Side-chain swaps in a minibinder against UPF0122 protein XD52_0841

The target is the bacterial UPF0122 protein XD52_0841.

Target sequence: MKVDRFFVCLLIDFYGGLLTPNQREIMKLYYEDDLSLGEIAEEFGISRQAVYYTLKRGLNRLKRIEEKLGLVKRFIEHFTLFEEIKREIDAVLNGLPYESRVKLEAILGKIDGLIERGDLLV

Starting binder sequence: MSKSDRERLREIAEALADAYREFKREFEDALKELGPKDAEYLERKIRKFLDFMEEIIEVLEEVARQ

Backbone model:
Amino acid sequence: MKVDRFFVCLLIDFYGGLLTPNQREIMKLYYEDDLSLGEIAEEFGISRQAVYYTLKRGLNRLKRIEEKLGLVKRFIEHFTLFEEIKREIDAVLNGLPYESRVKLEAILGKIDGLIERGDLLV
Amino acid sequence: MSKSDRERLREIAEALADAYREFKREFEDALKELGPKDAEYLERKIRKFLDFMEEIIEVLEEVARQ
């Protein structure tokens, strides 16, 4: 798993709406959906070089926003706490009534999406 | 659930509440750096995450009372 890809997924999730629609879509296809430059180029009817340029400009813009705002870095600083929350939930889960267990299992799934995939849309 | 399990759940709910307040403050400061349209987008995006943190806190506290 590439650390840079995970960080970029968080940048897209936090700030993607601040990009142009084309930049956002192309970046999601590449970083979140793992499409190749050629596949994206075919879908958008543009050259592979144009896709690469769009990715580079989009990423640079997201990085500049993060340099100014720092929200992704701050969010990542709390990952140890979210891992601890998962561990404590797991420790008590089997001893709980069904209703409580279902609620906590849903929370665990959302935390996994957040930590493993950078999916802020929990 | 054991008495120590309840106490551990309360402690982690408190830790999450502290993180929530800290992140909310940082988020509010970040909104001041943006124009109104960008601030509206970012607030909507981050509100979902803040609501999730609140949900976790509430469920942990509810379970700890059992």
């Amino acid at each position: 798993m590439k650390v840079d890809r995970f960080f970029v997924c968080l940048l897209i999730d936090f700030y993607g709406g601040l990009l142009t629609p084309n930049q956002r879509e192309i970046m999601k296809l590449y970083y979140e959906d793992d499409l190749s430059l050629g596949e994206i180029a075919e879908e958008f009817g543009i050259s592979r070089q144009a896709v690469y340029y769009t990715l580079k400009r989009g990423l640079n813009r997201l990085k500049r926003i993060e340099e100014k705002l720092g929200l992704v870095k701050r969010f990542i600083e709390h990952f140890t706490l979210f891992e601890e929350i998962k561990r404590e939930i797991d420790a008590v889960l089997n001893g709980l009534p069904y209703e409580s267990r279902v609620k906590l299992e849903a929370i665990l799934g959302k935390i996994d999406g957040l930590i493993e995939r950078g999916d802020l849309l929990v | 659930m054991s008495k120590s399990d309840r106490e551990r759940l309360r402690e982690i709910a408190e830790a999450l509440a502290d993180a929530y307040r800290e992140f909310k403050r940082e988020f509010e400061d970040a909104l001041k750096e943006l124009g109104p349209k960008d601030a509206e987008y970012l607030e909507r995006k981050i509100r979902k995450f803040l609501d999730f943190m609140e949900e976790i806190i509430e469920v942990l506290e509810e379970v700890a009372r059992q």

Nothing here was measured: the structures and all effects on binding are a model's predictions.

Step 1. E55D shortens a glutamate in the binder's second helix that forms a salt bridge with target K110. Predicted affinity is lower, and the starting sequence remains the working design. D55 makes no steady contact with the target, and binder F23, K45 and F52 each lose some packing. In this pose the shorter side chain probably has trouble reaching the lysine.

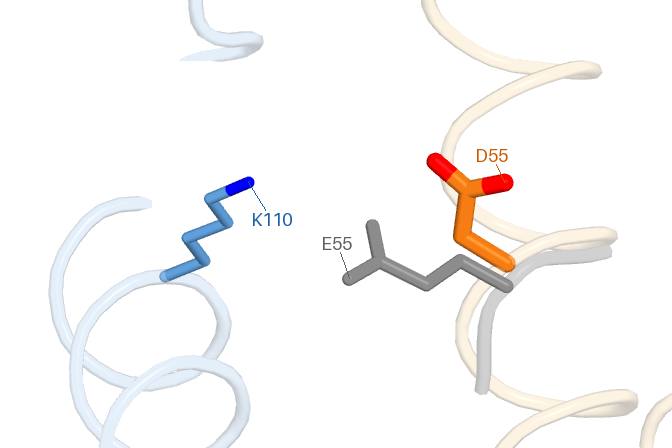
E55D beside target K110, with the old side chain in gray, the new one in orange and target residues in blue. Here and below, any dashes link polar atoms that lie close in one sampled model; the text counts only contacts that most of the models share.

Step 2. A30L enlarges an alanine in the binder's first helix that rests against target L69 and L71. The swap is computed to be unfavorable and is dropped. L30 touches the same leucines, while contacts shift elsewhere: binder F27 reaches target L71, but binder M1, A19 and E22 lose packing. The extra bulk may nudge the helix out of position where alanine already fits.

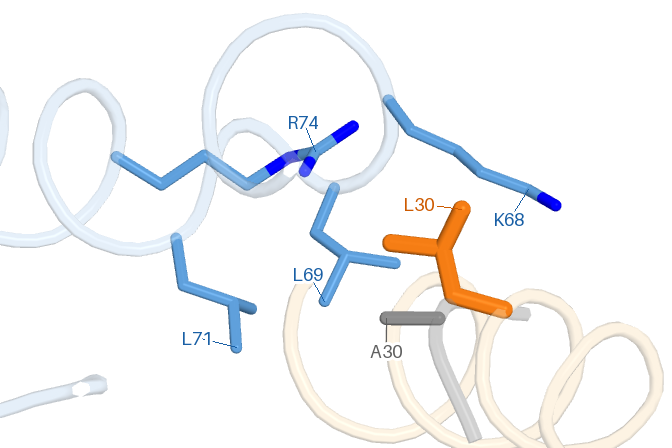
A30L with target K68, L69, L71 and R74.

Step 3. F52Q puts a polar amide in place of a second-helix aromatic ring that lies against target K110 and I111. Predicted binding is much weaker, so F52 stays. Q52 leaves both partners and touches target L120 instead. Glutamine is likely a poor substitute for a broad nonpolar ring that covers an isoleucine and the hydrocarbon part of a lysine.

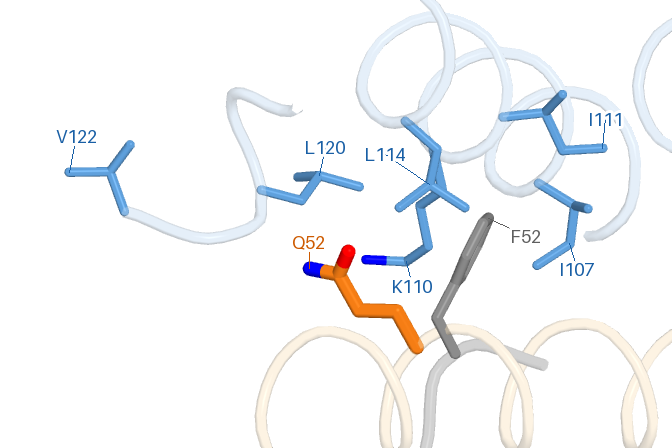
F52Q with target I107, K110, I111, L114, L120 and V122.

Step 4. M53I changes a second-helix methionine that has no steady target contact. The swap is predicted to be neutral and is not kept. I53 reaches target F82, but binder L16 loses its contact with that ring, and binder E22 loses its salt bridge to target R74. The gain and the losses may simply cancel.

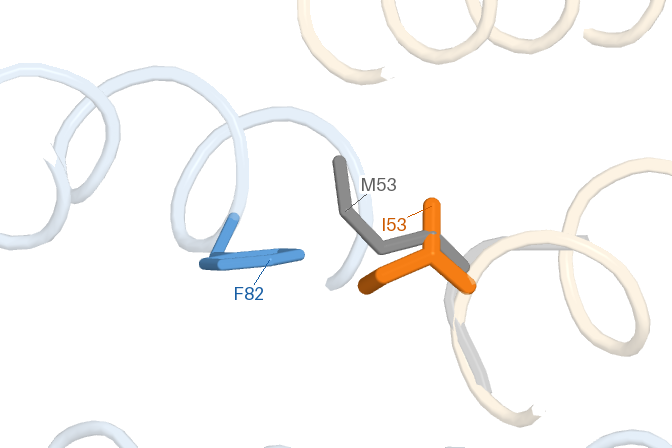
M53I beside target F82.

Step 5. F49W enlarges a second-helix ring that sits among target F75, F82, L114 and L120. Predicted affinity is about the same, leaving the working design as it was. W49 keeps F75, F82 and L114, gives up L120, and both touches and hydrogen-bonds to target H78. Binder M1, R8 and E22 lose packing, so making room for the large indole may offset what it adds.

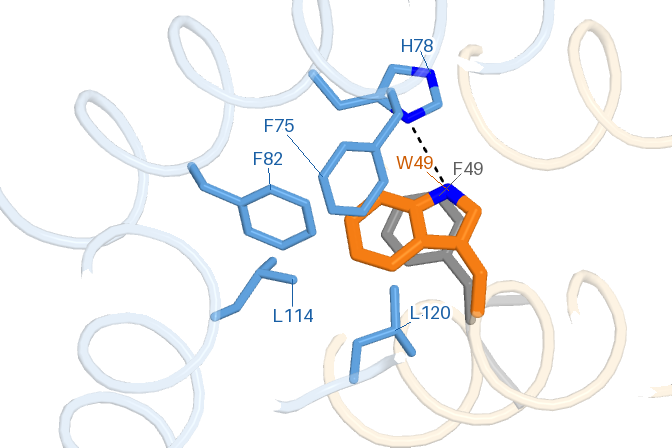
F49W with target F75, H78, F82, L114 and L120.

Step 6. L9K places a charge in the first helix, where leucine lies against target E88 and V92. The predicted effect is strongly negative, and the swap is rejected. The model cannot place this binder with confidence, so there are no new contacts to interpret. Lysine might seem a match for E88, but a plausible reading is that this position needs a nonpolar side chain against V92.

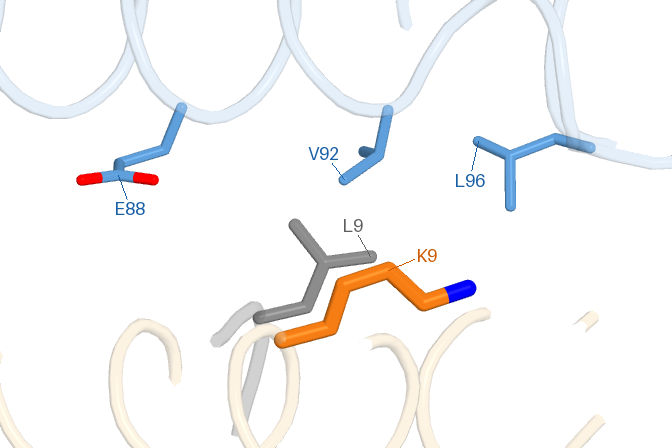
L9K with target E88, V92 and L96.

Step 7. F49Y adds a hydroxyl to the binder ring that contacts target F75, F82, L114 and L120. Predicted affinity is much higher, and this variant becomes the working design. Y49 trades L120 for packing and a hydrogen bond with target H78. Binder F23 gains target L71 and H78, while binder K45 gains a hydrogen bond to the backbone of target L121 and loses its salt bridge to target D13. Tryptophan also bonded to H78, so that bond alone cannot explain the result. Tyrosine probably succeeds by supplying it while staying close to phenylalanine in size and shape.

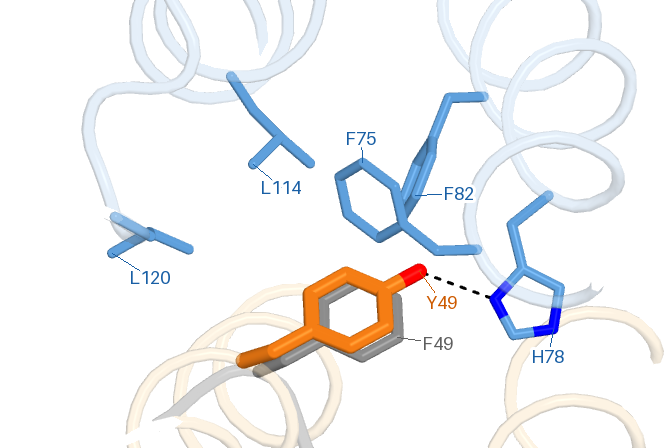
F49Y with target F75, H78, F82, L114 and L120.

Step 8. R8K exchanges one positive residue for another in the first helix, where arginine leans on target E88 and forms a salt bridge with it. Predicted binding is essentially unchanged, and R8 is retained. K8 still touches E88 but no longer makes the salt bridge, which suggests that this charge pair contributes little.

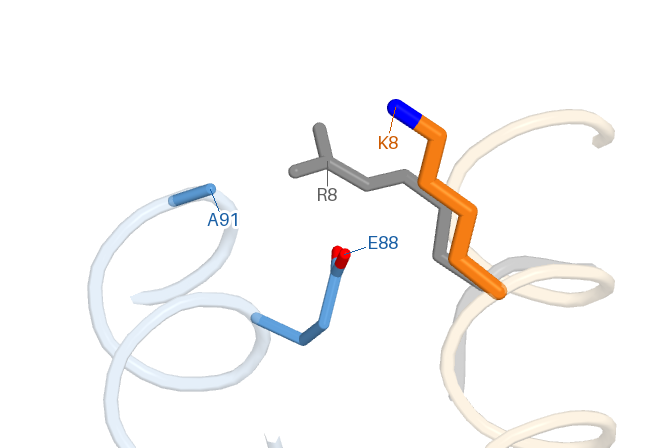
R8K with target E88 and A91.

Step 9. V59T replaces a methyl group with a hydroxyl on a second-helix valine that touches target K103 and I107. The swap is computed to be neutral and is not carried forward. T59 keeps I107 and loses K103. Threonine has nearly the shape of valine, which probably preserves enough of the fit.

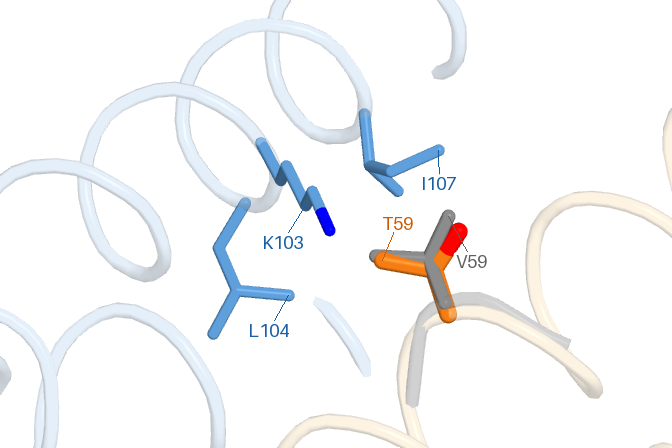
V59T with target K103, L104 and I107.

Step 10. E26L removes a first-helix charge that pairs with target R74. There is little predicted effect, so E26 stays. L26 lies against target L71 and R74, while binder F23 gains target F75 and binder Y49 loses target L114. Either nonpolar contact makes up for the salt bridge, or the bridge is worth little to begin with.

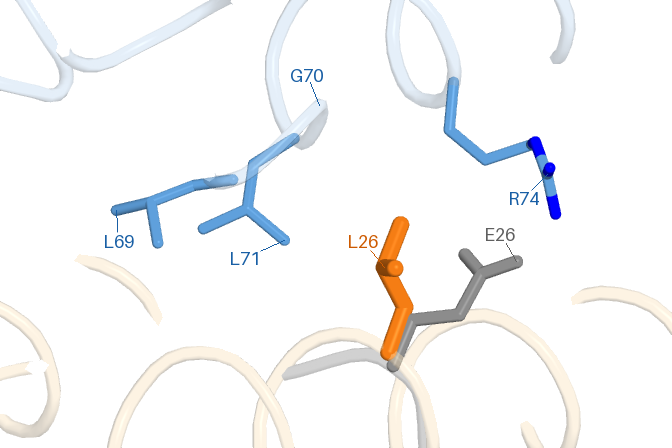
E26L with target L69, G70, L71 and R74.

Step 11. F27G removes a first-helix side chain that only grazes target L71. The swap is predicted to be beneficial and joins F49Y in the working design. G27 is just as marginal a contact, but its neighbors shift: binder F23 gains target F14, binder I46 moves from F14 to target L71, and binder Y49 loses target L114. Removing the ring may let these side chains settle better. The contacts do not clearly explain the gain, however, and glycine usually makes a helix less stable.

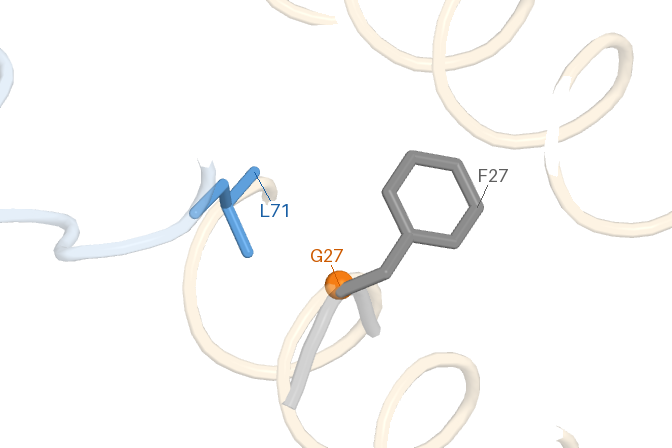
F27G beside target L71.

Step 12. D38G removes a second-helix aspartate that touches target L18. Predicted affinity holds roughly steady, and the swap is set aside. G38 only brushes target G17 and L18, and binder Y41 loses its packing on target Y15 and L18 and its hydrogen bond to the G17 backbone. Binder L34 takes up contact with L18, and binder K45 regains its salt bridge to target D13, which may compensate.

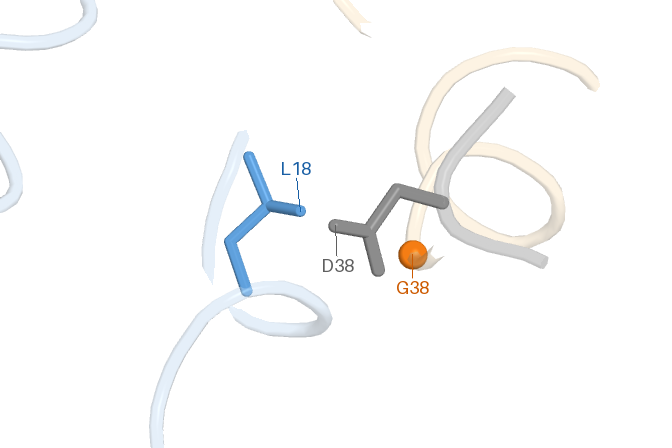
D38G beside target L18.

Step 13. E26R reverses the charge of the binder glutamate that touches target R74 and forms a salt bridge with it. The computed result is neutral, and the working design is unchanged. R26 contacts target L71 and puts its positive charge close to R74. Since both leucine and arginine are tolerated here, the original charge pair is probably dispensable.

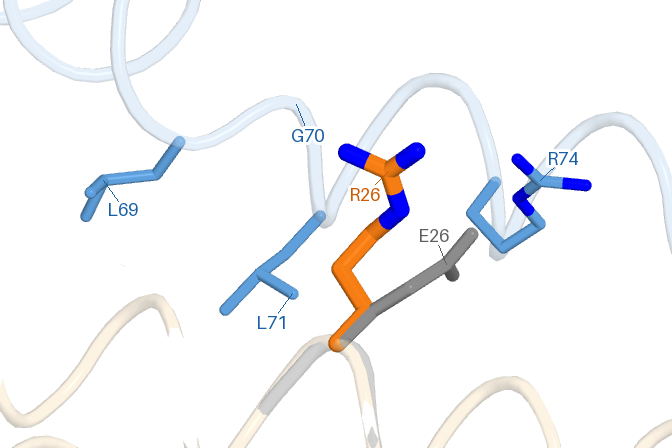
E26R with target L69, G70, L71 and R74.

Step 14. E55D again shortens the binder's salt-bridge partner for target K110, now with Y49 and G27 in place. Predicted binding is about as strong as before, and E55 is kept. This time D55 holds the salt bridge that it lost in step 1. The two outcomes suggest that the bridge is useful, and that whether aspartate can make it depends on the rest of the design.

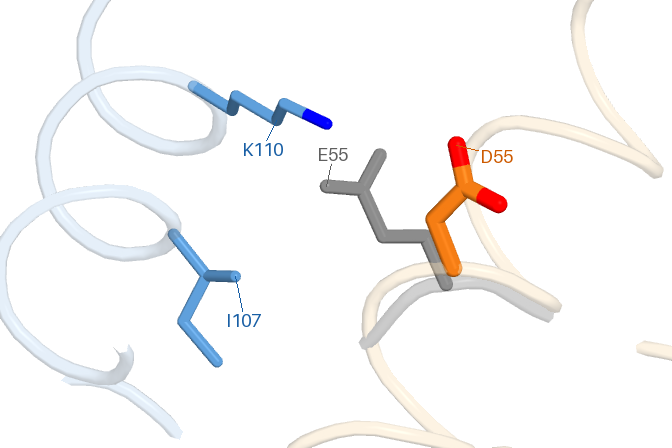
E55D with target I107 and K110.

Step 15. I12E introduces an acid into the first helix, where isoleucine rests on target E84, I85 and E88. The swap is predicted to be neutral and is not adopted. E12 touches the same residues despite the nearby negative charges of E84 and E88. Binder A15 gains target L81, and binder L9 shifts from target V92 to E88. Glutamate's hydrocarbon stem may preserve the packing, though the contacts do not show why the like charges cost so little.

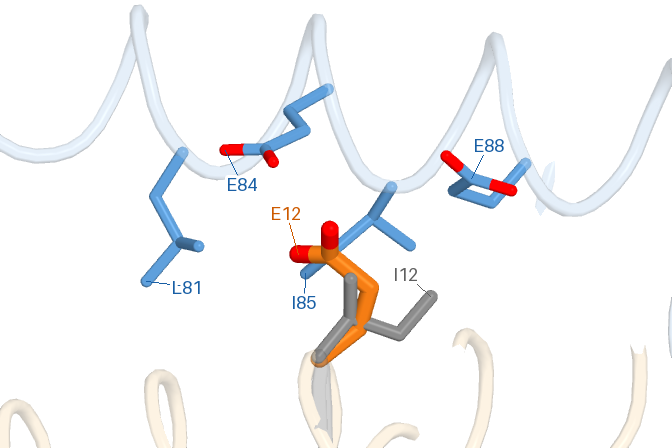
I12E with target L81, E84, I85 and E88.

Step 16. L42M substitutes a more flexible nonpolar side chain for a second-helix leucine that contacts target Y15 and L71. Predicted affinity scarcely moves, so L42 remains. M42 keeps Y15 and trades L71 for target L18. Binder F23 loses target F14, and binder E33 exchanges its salt bridge with target K68 for a backbone hydrogen bond. This patch appears to accept either hydrophobic shape.

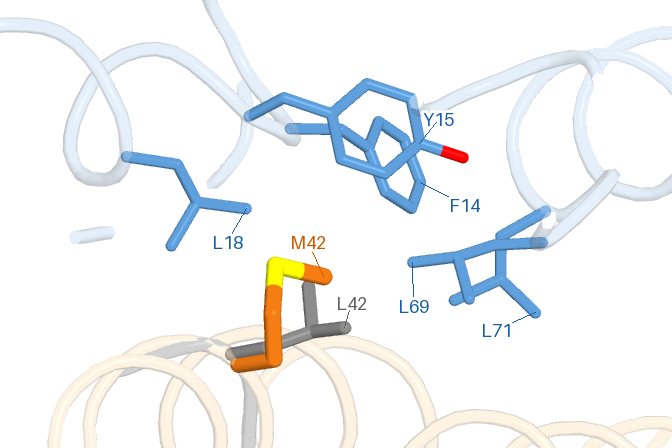
L42M with target F14, Y15, L18, L69 and L71.

The best design overall carries F49Y and F27G. Its predicted binding is much stronger than that of the starting design, and its interface is modelled with confidence.

Final binder sequence: MSKSDRERLREIAEALADAYREFKREGEDALKELGPKDAEYLERKIRKYLDFMEEIIEVLEEVARQ

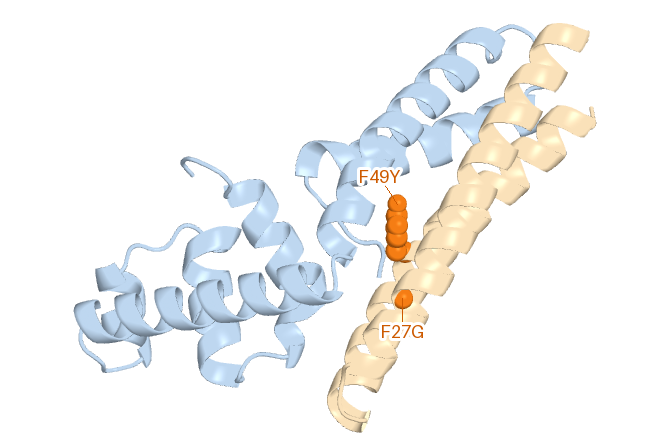
The final complex, with the target in pale blue, the binder in pale orange and the side chains that differ from the start as orange spheres.

Against this target, the predictions favor a largely nonpolar face across both binder helices, with a well-placed hydrogen bond among its aromatic rings. Binder position 49 does best as tyrosine, which packs against target F75, H78 and F82 and bonds to H78. Position 52 favors a nonpolar ring against target F82, K110, I111 and L114, and position 9 favors leucine against target V92. In the first helix, small residues are preferred at position 30, facing target L69 and L71, and at position 27. Binder L16, F23, Y41, I56, L60 and V63 also line the modelled interface, but they were never varied.

Among the charged positions, an acid at binder position 55 that can reach target K110 appears helpful, while the salt bridges from positions 8 and 26 seem optional. Binder positions 12, 38, 42, 53 and 59 accept the swaps tried without predicted benefit. The changes to avoid are lysine at position 9, glutamine in place of the ring at 52, and the added bulk of leucine at 30.